Minibinder design against a bacterial inosine monophosphate cyclohydrolase-like domain-containing protein

The binder covered a surface of the target, a bacterial inosine monophosphate cyclohydrolase-like domain-containing protein, where strands, helices and loops met. Leucines and a methionine formed a hydrophobic patch there, bordered by charged side chains and glycine-containing loops.

Target sequence: MGGRRLEPSNLFERLEQNAYPGRGIVLGLTPDGARAVLAYFIMGRSAGSRSRAFVKNGNDLGIHMLDGGRIADTSLILYAPLRTLHRATIVTNGDQTDTICDALKNGRSFEDSLRARTFEPDAPHYTPRISGMQSFLGGYVYKLSILKSADKDGTATLRQAFDYEPVCGVGHLIHTYQADGAVLPSFCGEPAAVSLPNERKAFADSLWGALNPENRVSLYVRYTDLASGTYEDAIYNQYAAKEAQA

Starting minibinder, 92 residues: MKIPKDLEELKKLSEEELVEFLIEFFDEIKDEPEYGRADRIEGFLFKVFLNSDETKKFKEMKEHFKSFAYNPNPSKEEIKELAKKIKEIINK

Folding the sequences together gives this model.
């Protein structure tokens, strides 16, 4: 019985059953094998963490603070969760996005770049840093990583990396917290294998709907066509006023 | 040691300059565990090809580097043969 590989689970049911996964990354491949899938979401339980929005900056993504539902300062970015390189896309929950991009530009790997990073210094949670990379050089592959506290007191870092050959219709989900709690428990285990659909809009709508509406803040979805390198994307923001957006 | 920033910079190296770069590169990574040397090779190739459309050349070059992850101390002859293969691939 043990040791057999399980079928991919339903992403939306998994997320509906978790009130607070925190921040999450999904990477994978559409069932027709034609497009690489990326999703990044953030959630928040406080007024401060909820006063955020995703904003597209060229082919990149930024997180900005809100004031009264408007972008407080268009020149200020809290961090860049996503950067687009010619043959790669990097997505993370923090400023390690730039650590990875700089390393790649200097001939260091995704994994090597993250050896210098650790979890967030936000005791008692020690929020994990989660990172993803889609590589389109020489064929599509993707990687996920988590940097988390090895103990309850933040005294050592556990670093895990997961390197995937894509499987049609399969993605992998990683997120910062296993579940909600007063002290948020770090994600544990390997990224969950989940089923993905061919259609970006249906995927993005279903994913947004599956996030707990009291805690969801923003979602970004990108489908990259492997033949052309072009992509389609969408942004969902819970708290940004529609008339405030240009 | 300075890694060529792209494929065009790599092409400008003579075979002799490429050998000297490879000697220095492998000497720099020799004390890494096998997975670390593999990561350094991948990082080098990724940087060189990051802004290139030469995906077949990337794949072919990667195959010729594959054994060097297992060999922490390649001979000068092995490095010279690798340099010849690199020049053949980039000049196709």
């Amino acid at each position: 019985m043990g040791g057999r590989r399980l079928e991919p689970s339903n992403l939306f049911e998994r997320l509906e059953q978790n009130a607070y996964p925190g921040r999450g990354i999904v990477l994978g491949l559409t069932p027709d094998g034609a497009r690489a899938v990326l999703a990044y979401f953030i959630m928040g339980r406080s007024a401060g963490s909820r006063s955020r929005a995703f904003v597209k900056n060229g082919n990149d993504l930024g997180i900005h603070m809100l004031d009264g539902g408007r972008i407080a300062d268009t020149s200020l970015i809290l961090y860049a969760p996503l950067r687009t390189l010619h043959r790669a896309t990097i997505v993370t929950n923090g400023d390690q996005t730039d650590t990875i991009c700089d390393a790649l530009k200097n001939g260091r790997s995704f994994e090597d770049s993250l050896r210098a990073r650790t979890f967030e210094p936000d005791a008692p949670h020690y929020t994990p840093r989660i990172s993803g990379m889609q590589s389109f050089l020489g064929g599509y592959v993707y990687k996920l990583s988590i940097l988390k506290s090895a103990d309850k007191d933040g005294t050592a870092t556990l670093r895990q990396a997961f390197d995937y050959e894509p499987v049609c219709g399969v993605g992998h989900l990683i997120h910062t917290y296993q579940a909600d709690g007063a002290v948020l428990p770090s994600f544990c285990g390997e990224p969950a294998a989940v089923s993905l659909p061919n259609e970006r809009k249906a995927f993005a709508d279903s994913l947004w709907g599956a996030l707990n509406p009291e805690n969801r803040v923003s979602l970004y979805v990108r489908y990259t066509d492997l033949a052309s390198g072009t992509y389609e994307d969408a942004i969902y923001n819970q708290y940004a006023a529609k008339e405030a957006q240009a | 040691m300075k890694i060529p920033k792209d494929l065009e910079e790599l092409k400008k190296l003579s075979e002799e300059e490429l050998v000297e770069f490879l000697i220095e590169f492998f000497d720099e990574i020799k004390d890494e565990p096998e997975y670390g040397r593999a990561d350094r090779i991948e990082g080098f190739l990724f940087k060189v090809f990051l802004n290139s459309d030469e995906t077949k050349k990337f794949k072919e070059m990667k195959e010729h580097f594959k054994s060097f992850a297992y060999n922490p101390n390649p001979s000068k002859e092995e490095i010279k043969e690798l340099a010849k293969k690199i020049k053949e691939i980039i000049n196709k």

All structures and outcomes here came from a structure prediction model, not from measurement, and real binding may differ.

The binder's third helix supplied most of the starting interface. Its Phe46, Phe49 and Leu50 lay on the patch, which included target Leu85, Leu104, Met133 and Leu137, while its Asp39 and Glu42 formed salt bridges with target Arg115 and Lys143, respectively. The following loop reached target His86 and Arg87, and the fourth helix rested against target Leu137 and Gly138.

1. With D39N and F58Y, predicted affinity rose. Binder Asp39 had rested on target Ser109 and paired with Arg115, but lay near the negative Glu111. Asn39 gave up the salt bridge and only brushed this region, while binder Glu42 now sat near Glu111. In the fourth helix, Tyr58 kept the old contacts with target Leu137 and Gly138. Removing a negative charge may have eased repulsion, though neither swap was tested alone. The candidate became the running best.

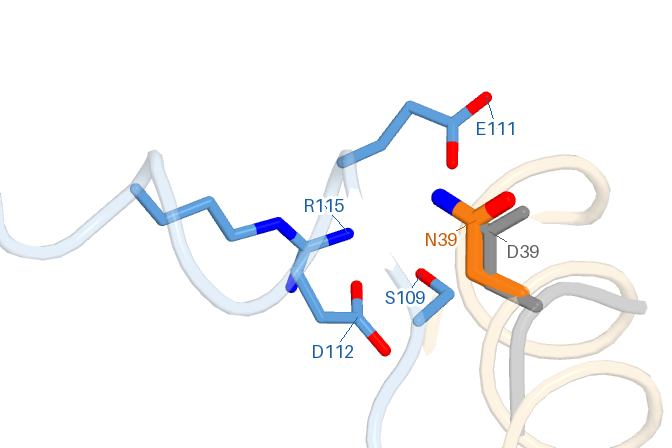
D39N beside target Ser109, Glu111, Asp112 and Arg115, with the old side chain gray, the new one orange and target residues blue. Only one of the repeated predictions is pictured each time, with dashes for its possible hydrogen bonds; some don't hold up in repeat predictions, and the text doesn't count them.

2. G36A and R40W, both in the third helix, underperformed in silico. Ala36 lost the glycine's faint contact with target Arg115. Trp40 leaned on target Arg108 as Arg40 had, without bringing two positive charges together. That apparent relief yielded no net benefit, and the contacts did not clearly explain the decline. Both swaps were dropped.

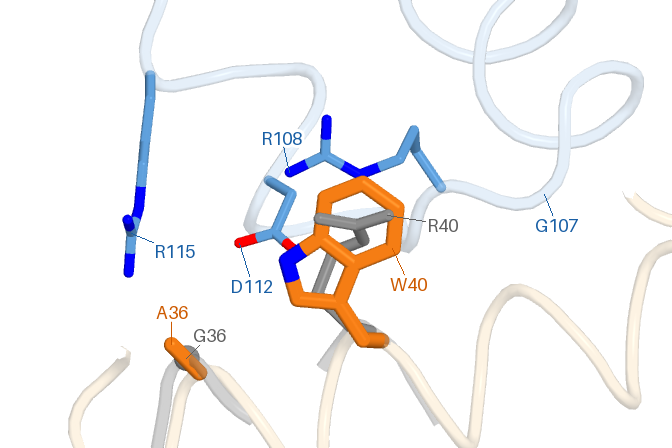
R40W and G36A with target Gly107, Arg108, Asp112 and Arg115.

3. K59T was predicted to be neutral. Lys59, in the binder's fourth helix, had lain against target Gly138, which the shorter threonine only grazed. This suggested that neither the close contact nor the lysine's charge mattered much. The running best kept Lys59.

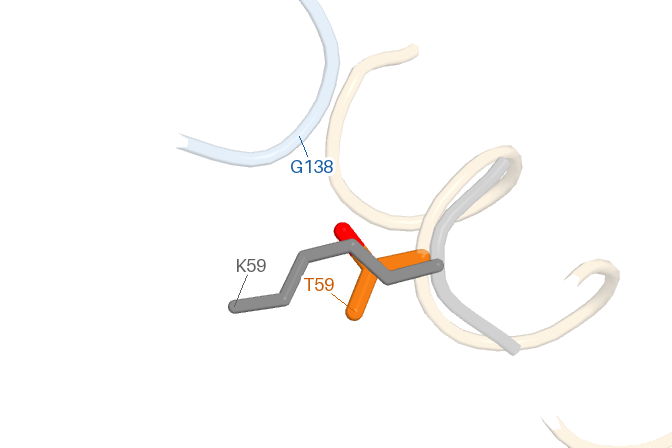
K59T next to target Gly138.

4. F46M was predicted to stabilize the complex. From the third helix, Met46 met the same target residues as the phenylalanine: Leu104, Met133 and Leu137. Elsewhere, binder Thr55 settled against target Arg87, and binder Phe49 eased away from target Leu137. The flexible methionine may have fitted the hydrophobic patch better than a rigid ring, letting its neighbors adjust. The swap was carried forward.

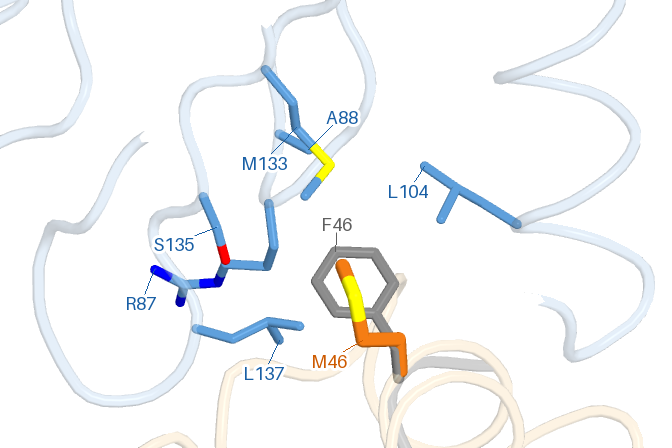
F46M among target Arg87, Ala88, Leu104, Met133, Ser135 and Leu137.

5. The candidate with R40K and G43D was far less likely to bind, by the model. In the running best, binder Arg40 lay against target Arg108, and Gly43, a helical turn away, skimmed the target loop from Gly107 to Ser109. The candidate could not be placed reliably, so its contacts were unknown. Because lysine preserved the charge at position 40, crowding of the loop by Asp43 seemed the likelier cause, though this was not isolated. Neither swap was kept.

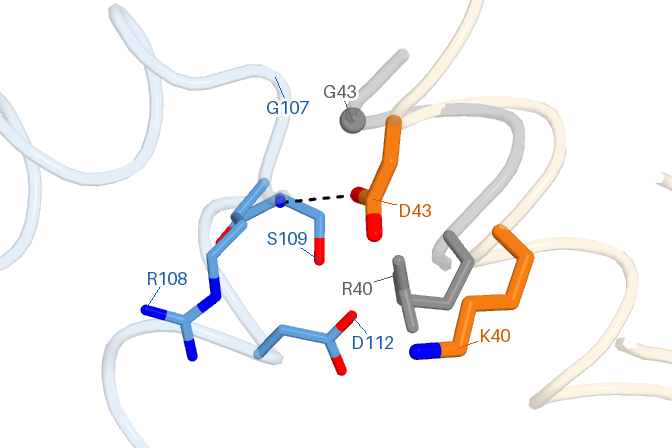
G43D and R40K with target Gly107, Arg108, Ser109 and Asp112.

6. F44M and F49A, in the third helix, left predicted affinity about the same. Binder Phe44 had lightly touched target Gly107, and Met44 made a hydrogen bond to it through the two backbones. Ala49, like Phe49, only grazed target Arg87 and Leu137, while binder Leu50 gained contact with Arg87. Neither aromatic ring appeared essential, although opposing effects could have cancelled. The running best stood.

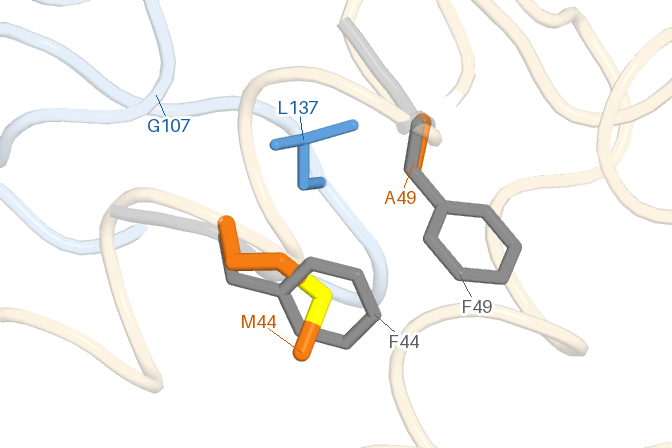
F49A and F44M with target Gly107 and Leu137.

7. R40N with S52N was predicted to be strongly deleterious. Binder Arg40 had rested on target Arg108, and Ser52, in the binder loop after the third helix, had made a backbone hydrogen bond with target Arg87. No dependable binding arrangement emerged for the candidate. The shorter Asn40 may have lost useful packing, or Asn52 may have reshaped the loop. Both swaps were discarded.

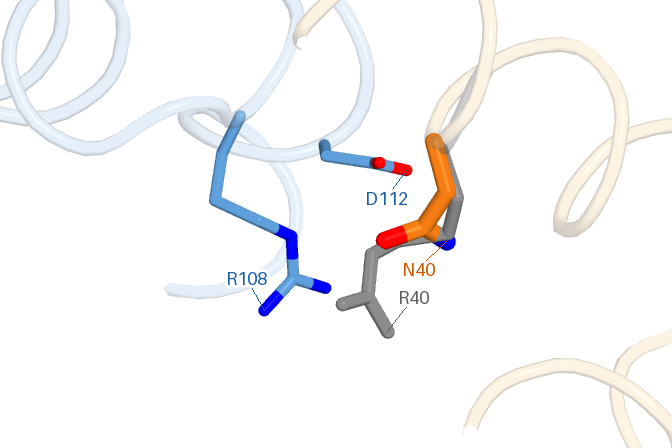
R40N, laid onto the earlier design's pose, near target Arg108 and Asp112.

8. Predicted affinity fell sharply with N39S and G43D. Binder Asn39 had made only light contact with target Ser109, Glu111 and Asp112, as had Gly43 with the target's Gly107 loop. The candidate's position was too uncertain to read new contacts. Asp43 had now accompanied a large loss with two different partners, strengthening the inference that this spot had little room for a charged side chain. The running best was unchanged.

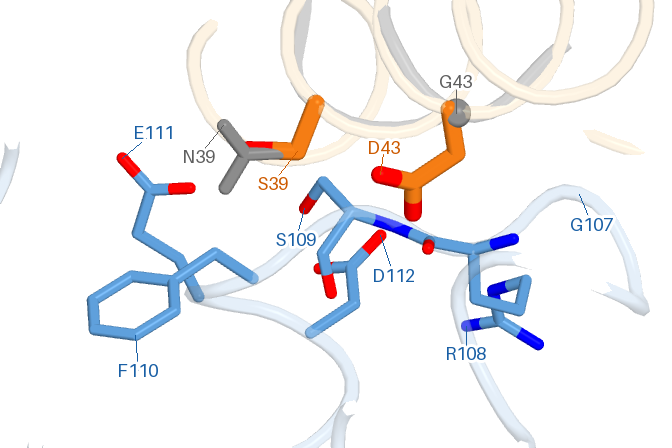
G43D and N39S, laid onto the earlier design's pose, along target Gly107 to Asp112.

9. I3L and M61I together outperformed the running best in silico. Leu3, in the binder's opening loop, brushed target Asn106 and Gly107 just as isoleucine had. Position 61, in the fourth helix, had no persistent target contact before or after. Binder Lys47, however, gained a hydrogen bond to the backbone of target Lys105. Altered packing within the binder may have encouraged that bond, but neither swap could be credited alone. Both were kept.

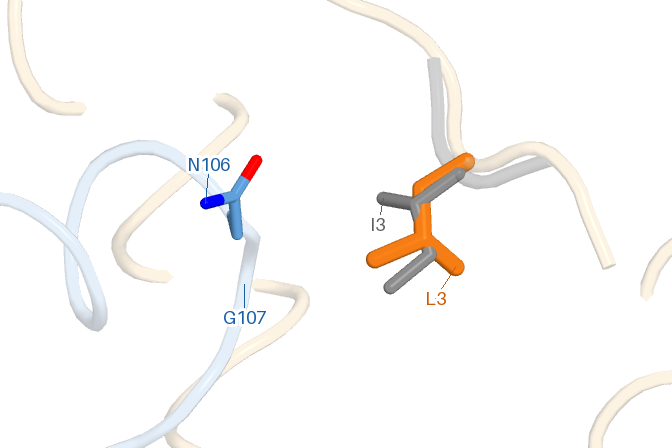
I3L near target Asn106 and Gly107.

10. The pair I86V and K92Q was predicted to be neutral. Position 86 lay in the binder's fifth helix and position 92 at the chain's end, and neither held a lasting target contact with the old or new residue. Trimming a methyl group and removing a charge away from the interface apparently mattered little. Neither swap was adopted.

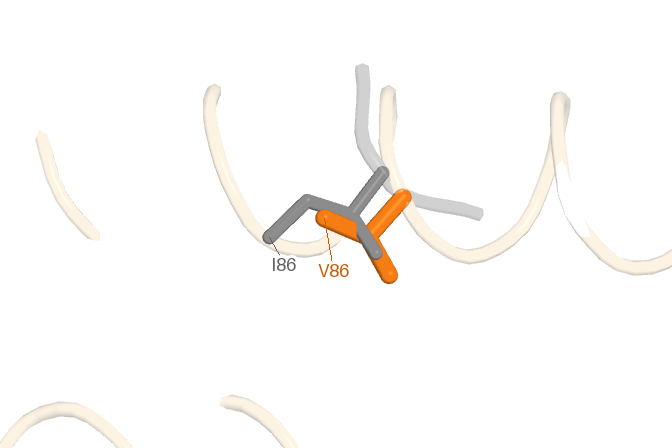
I86V, with no target residue close enough to be drawn.

11. N39Q and E42I were predicted to destabilize the complex severely. Binder Asn39 had only skirted the target around Ser109 and Arg115, whereas Glu42 had formed a salt bridge with target Lys143. The model could not settle on a placement for the candidate. Isoleucine could not supply that charge pair, which offered a plausible cause, but the longer Gln39 might also have interfered. The candidate was set aside.

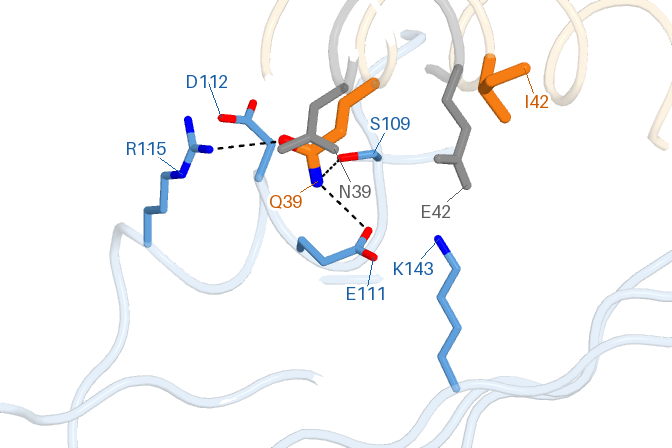
N39Q and E42I with target Ser109, Glu111, Asp112, Arg115 and Lys143.

12. E42S alone made predicted affinity fall steeply. The short, neutral Ser42 held no steady contact with the target, and the bridge to Lys143 was gone. Binder Met46 also lost target Met133, and binder Leu50 lost a backbone hydrogen bond with target Arg87, although binder Asn39 moved against target Ser109. Glu42 thus appeared to help seat the whole third helix, outweighing any repulsion from nearby target Glu111. The glutamate stayed.

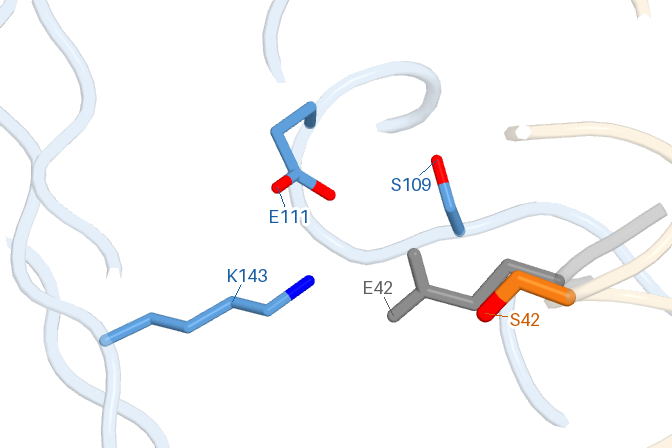
E42S with target Ser109, Glu111 and Lys143.

13. By the model, F49V with K59F made the binder much less likely to bind. Binder Phe49 had grazed target Arg87 and Leu137, and Lys59 had lain against target Gly138; the candidate gave no trustworthy contacts to compare. Ala49 and Thr59 had been tolerated earlier, so the incoming residues seemed the likelier problem. The branched valine might have strained the helix, or the phenylalanine ring might have crowded the target loop. Both swaps were dropped.

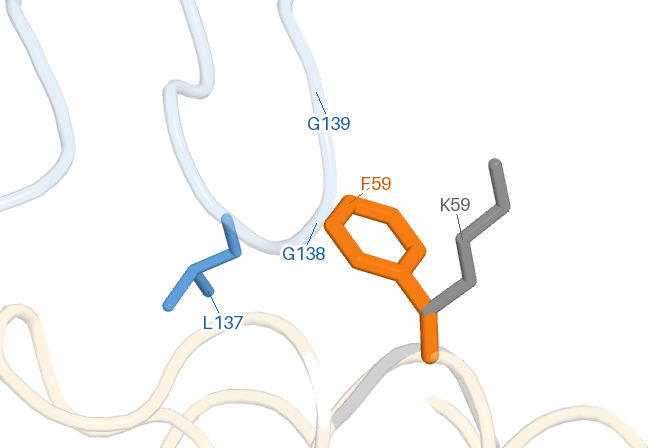
K59F, laid onto the earlier design's pose, beside target Leu137, Gly138 and Gly139.

14. V48I with T55G was predicted to be beneficial. Position 48, in the third helix, made no sustained target contact as valine or isoleucine. In the fourth helix, Thr55 had pressed against target Arg87 and Leu137, whereas Gly55 only brushed Gly138. Meanwhile binder Leu50 gained packing against Arg87. Removing the threonine side chain may have made room for this, or Ile48 may have improved the binder's own packing. This candidate became the running best.

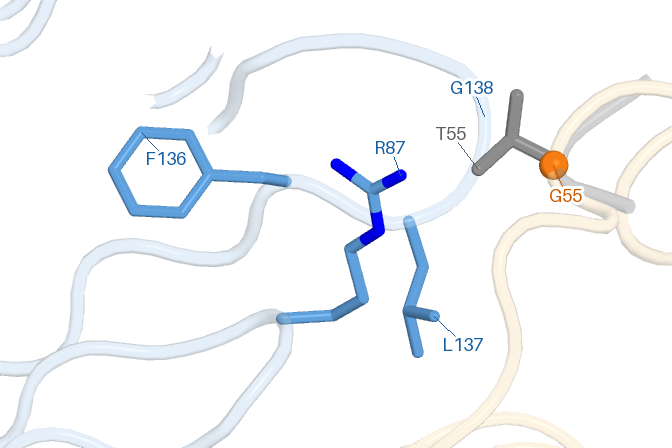
T55G with target Arg87, Phe136, Leu137 and Gly138.

15. G43L and F44H underperformed by a wide margin in silico. Binder Gly43 had skimmed target Gly107, Arg108 and Ser109, and Phe44 by now shared a backbone hydrogen bond with Gly107. The candidate had no reliable placement. A bulky Leu43 could have prevented that close approach, consistent with both Asp43 candidates, although the more polar His44 might have contributed. Neither swap was kept.

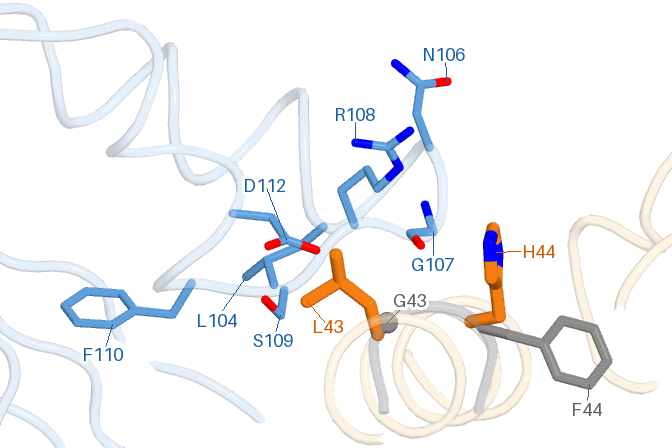
G43L and F44H, laid onto the earlier design's pose, near target Leu104, Asn106 to Phe110, and Asp112.

Candidate 14 was the best design overall, carrying I3L, D39N, F46M, V48I, T55G, F58Y and M61I. It far outperformed the starting design in silico, and its interface was predicted with confidence.

Final sequence: MKLPKDLEELKKLSEEELVEFLIEFFDEIKDEPEYGRANRIEGFLMKIFLNSDEGKKYKEIKEHFKSFAYNPNPSKEEIKELAKKIKEIINK

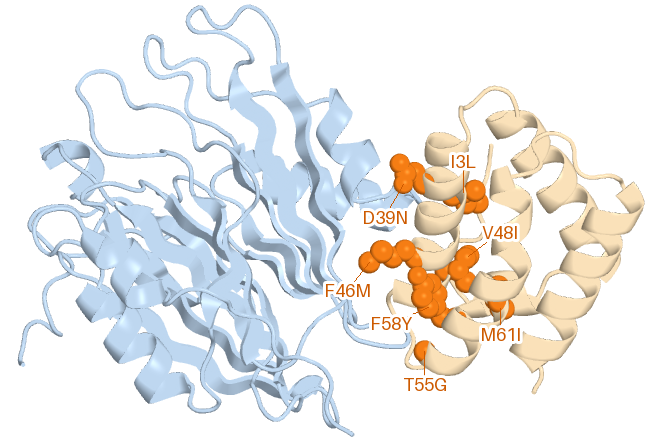
The whole final complex, with the target pale blue, the binder pale orange and the side chains that differ from the start as orange spheres.

Against this target, the predictions favored a helix with hydrophobic side chains on the central patch: a flexible Met46 against target Leu104, Met133 and Leu137, and Leu50 against target Leu85 and Arg87. Binder Glu42 supplied the clearest polar requirement, a negative charge reaching target Lys143. The final model also tied binder Phe44 and Lys47 to the backbone of target Gly107 and Lys105, and binder Ser52 and Asp53 to the target's His86 and Arg87 loop, though their separate contributions were untested. Binder Tyr58 and Lys59 covered target Leu137 and Gly138, with threonine tolerated at 59.

The predictions argued most directly against removing the binder's acid at 42. Paired swaps gave less certain support for keeping glycine at 43, where the helix passed the target's Gly107 loop, along with a neutral asparagine at 39, arginine at 40 and glycine at 55. They also advised against charged or bulky side chains at 43, and against combining Val49 with Phe59 or Asn40 with Asn52.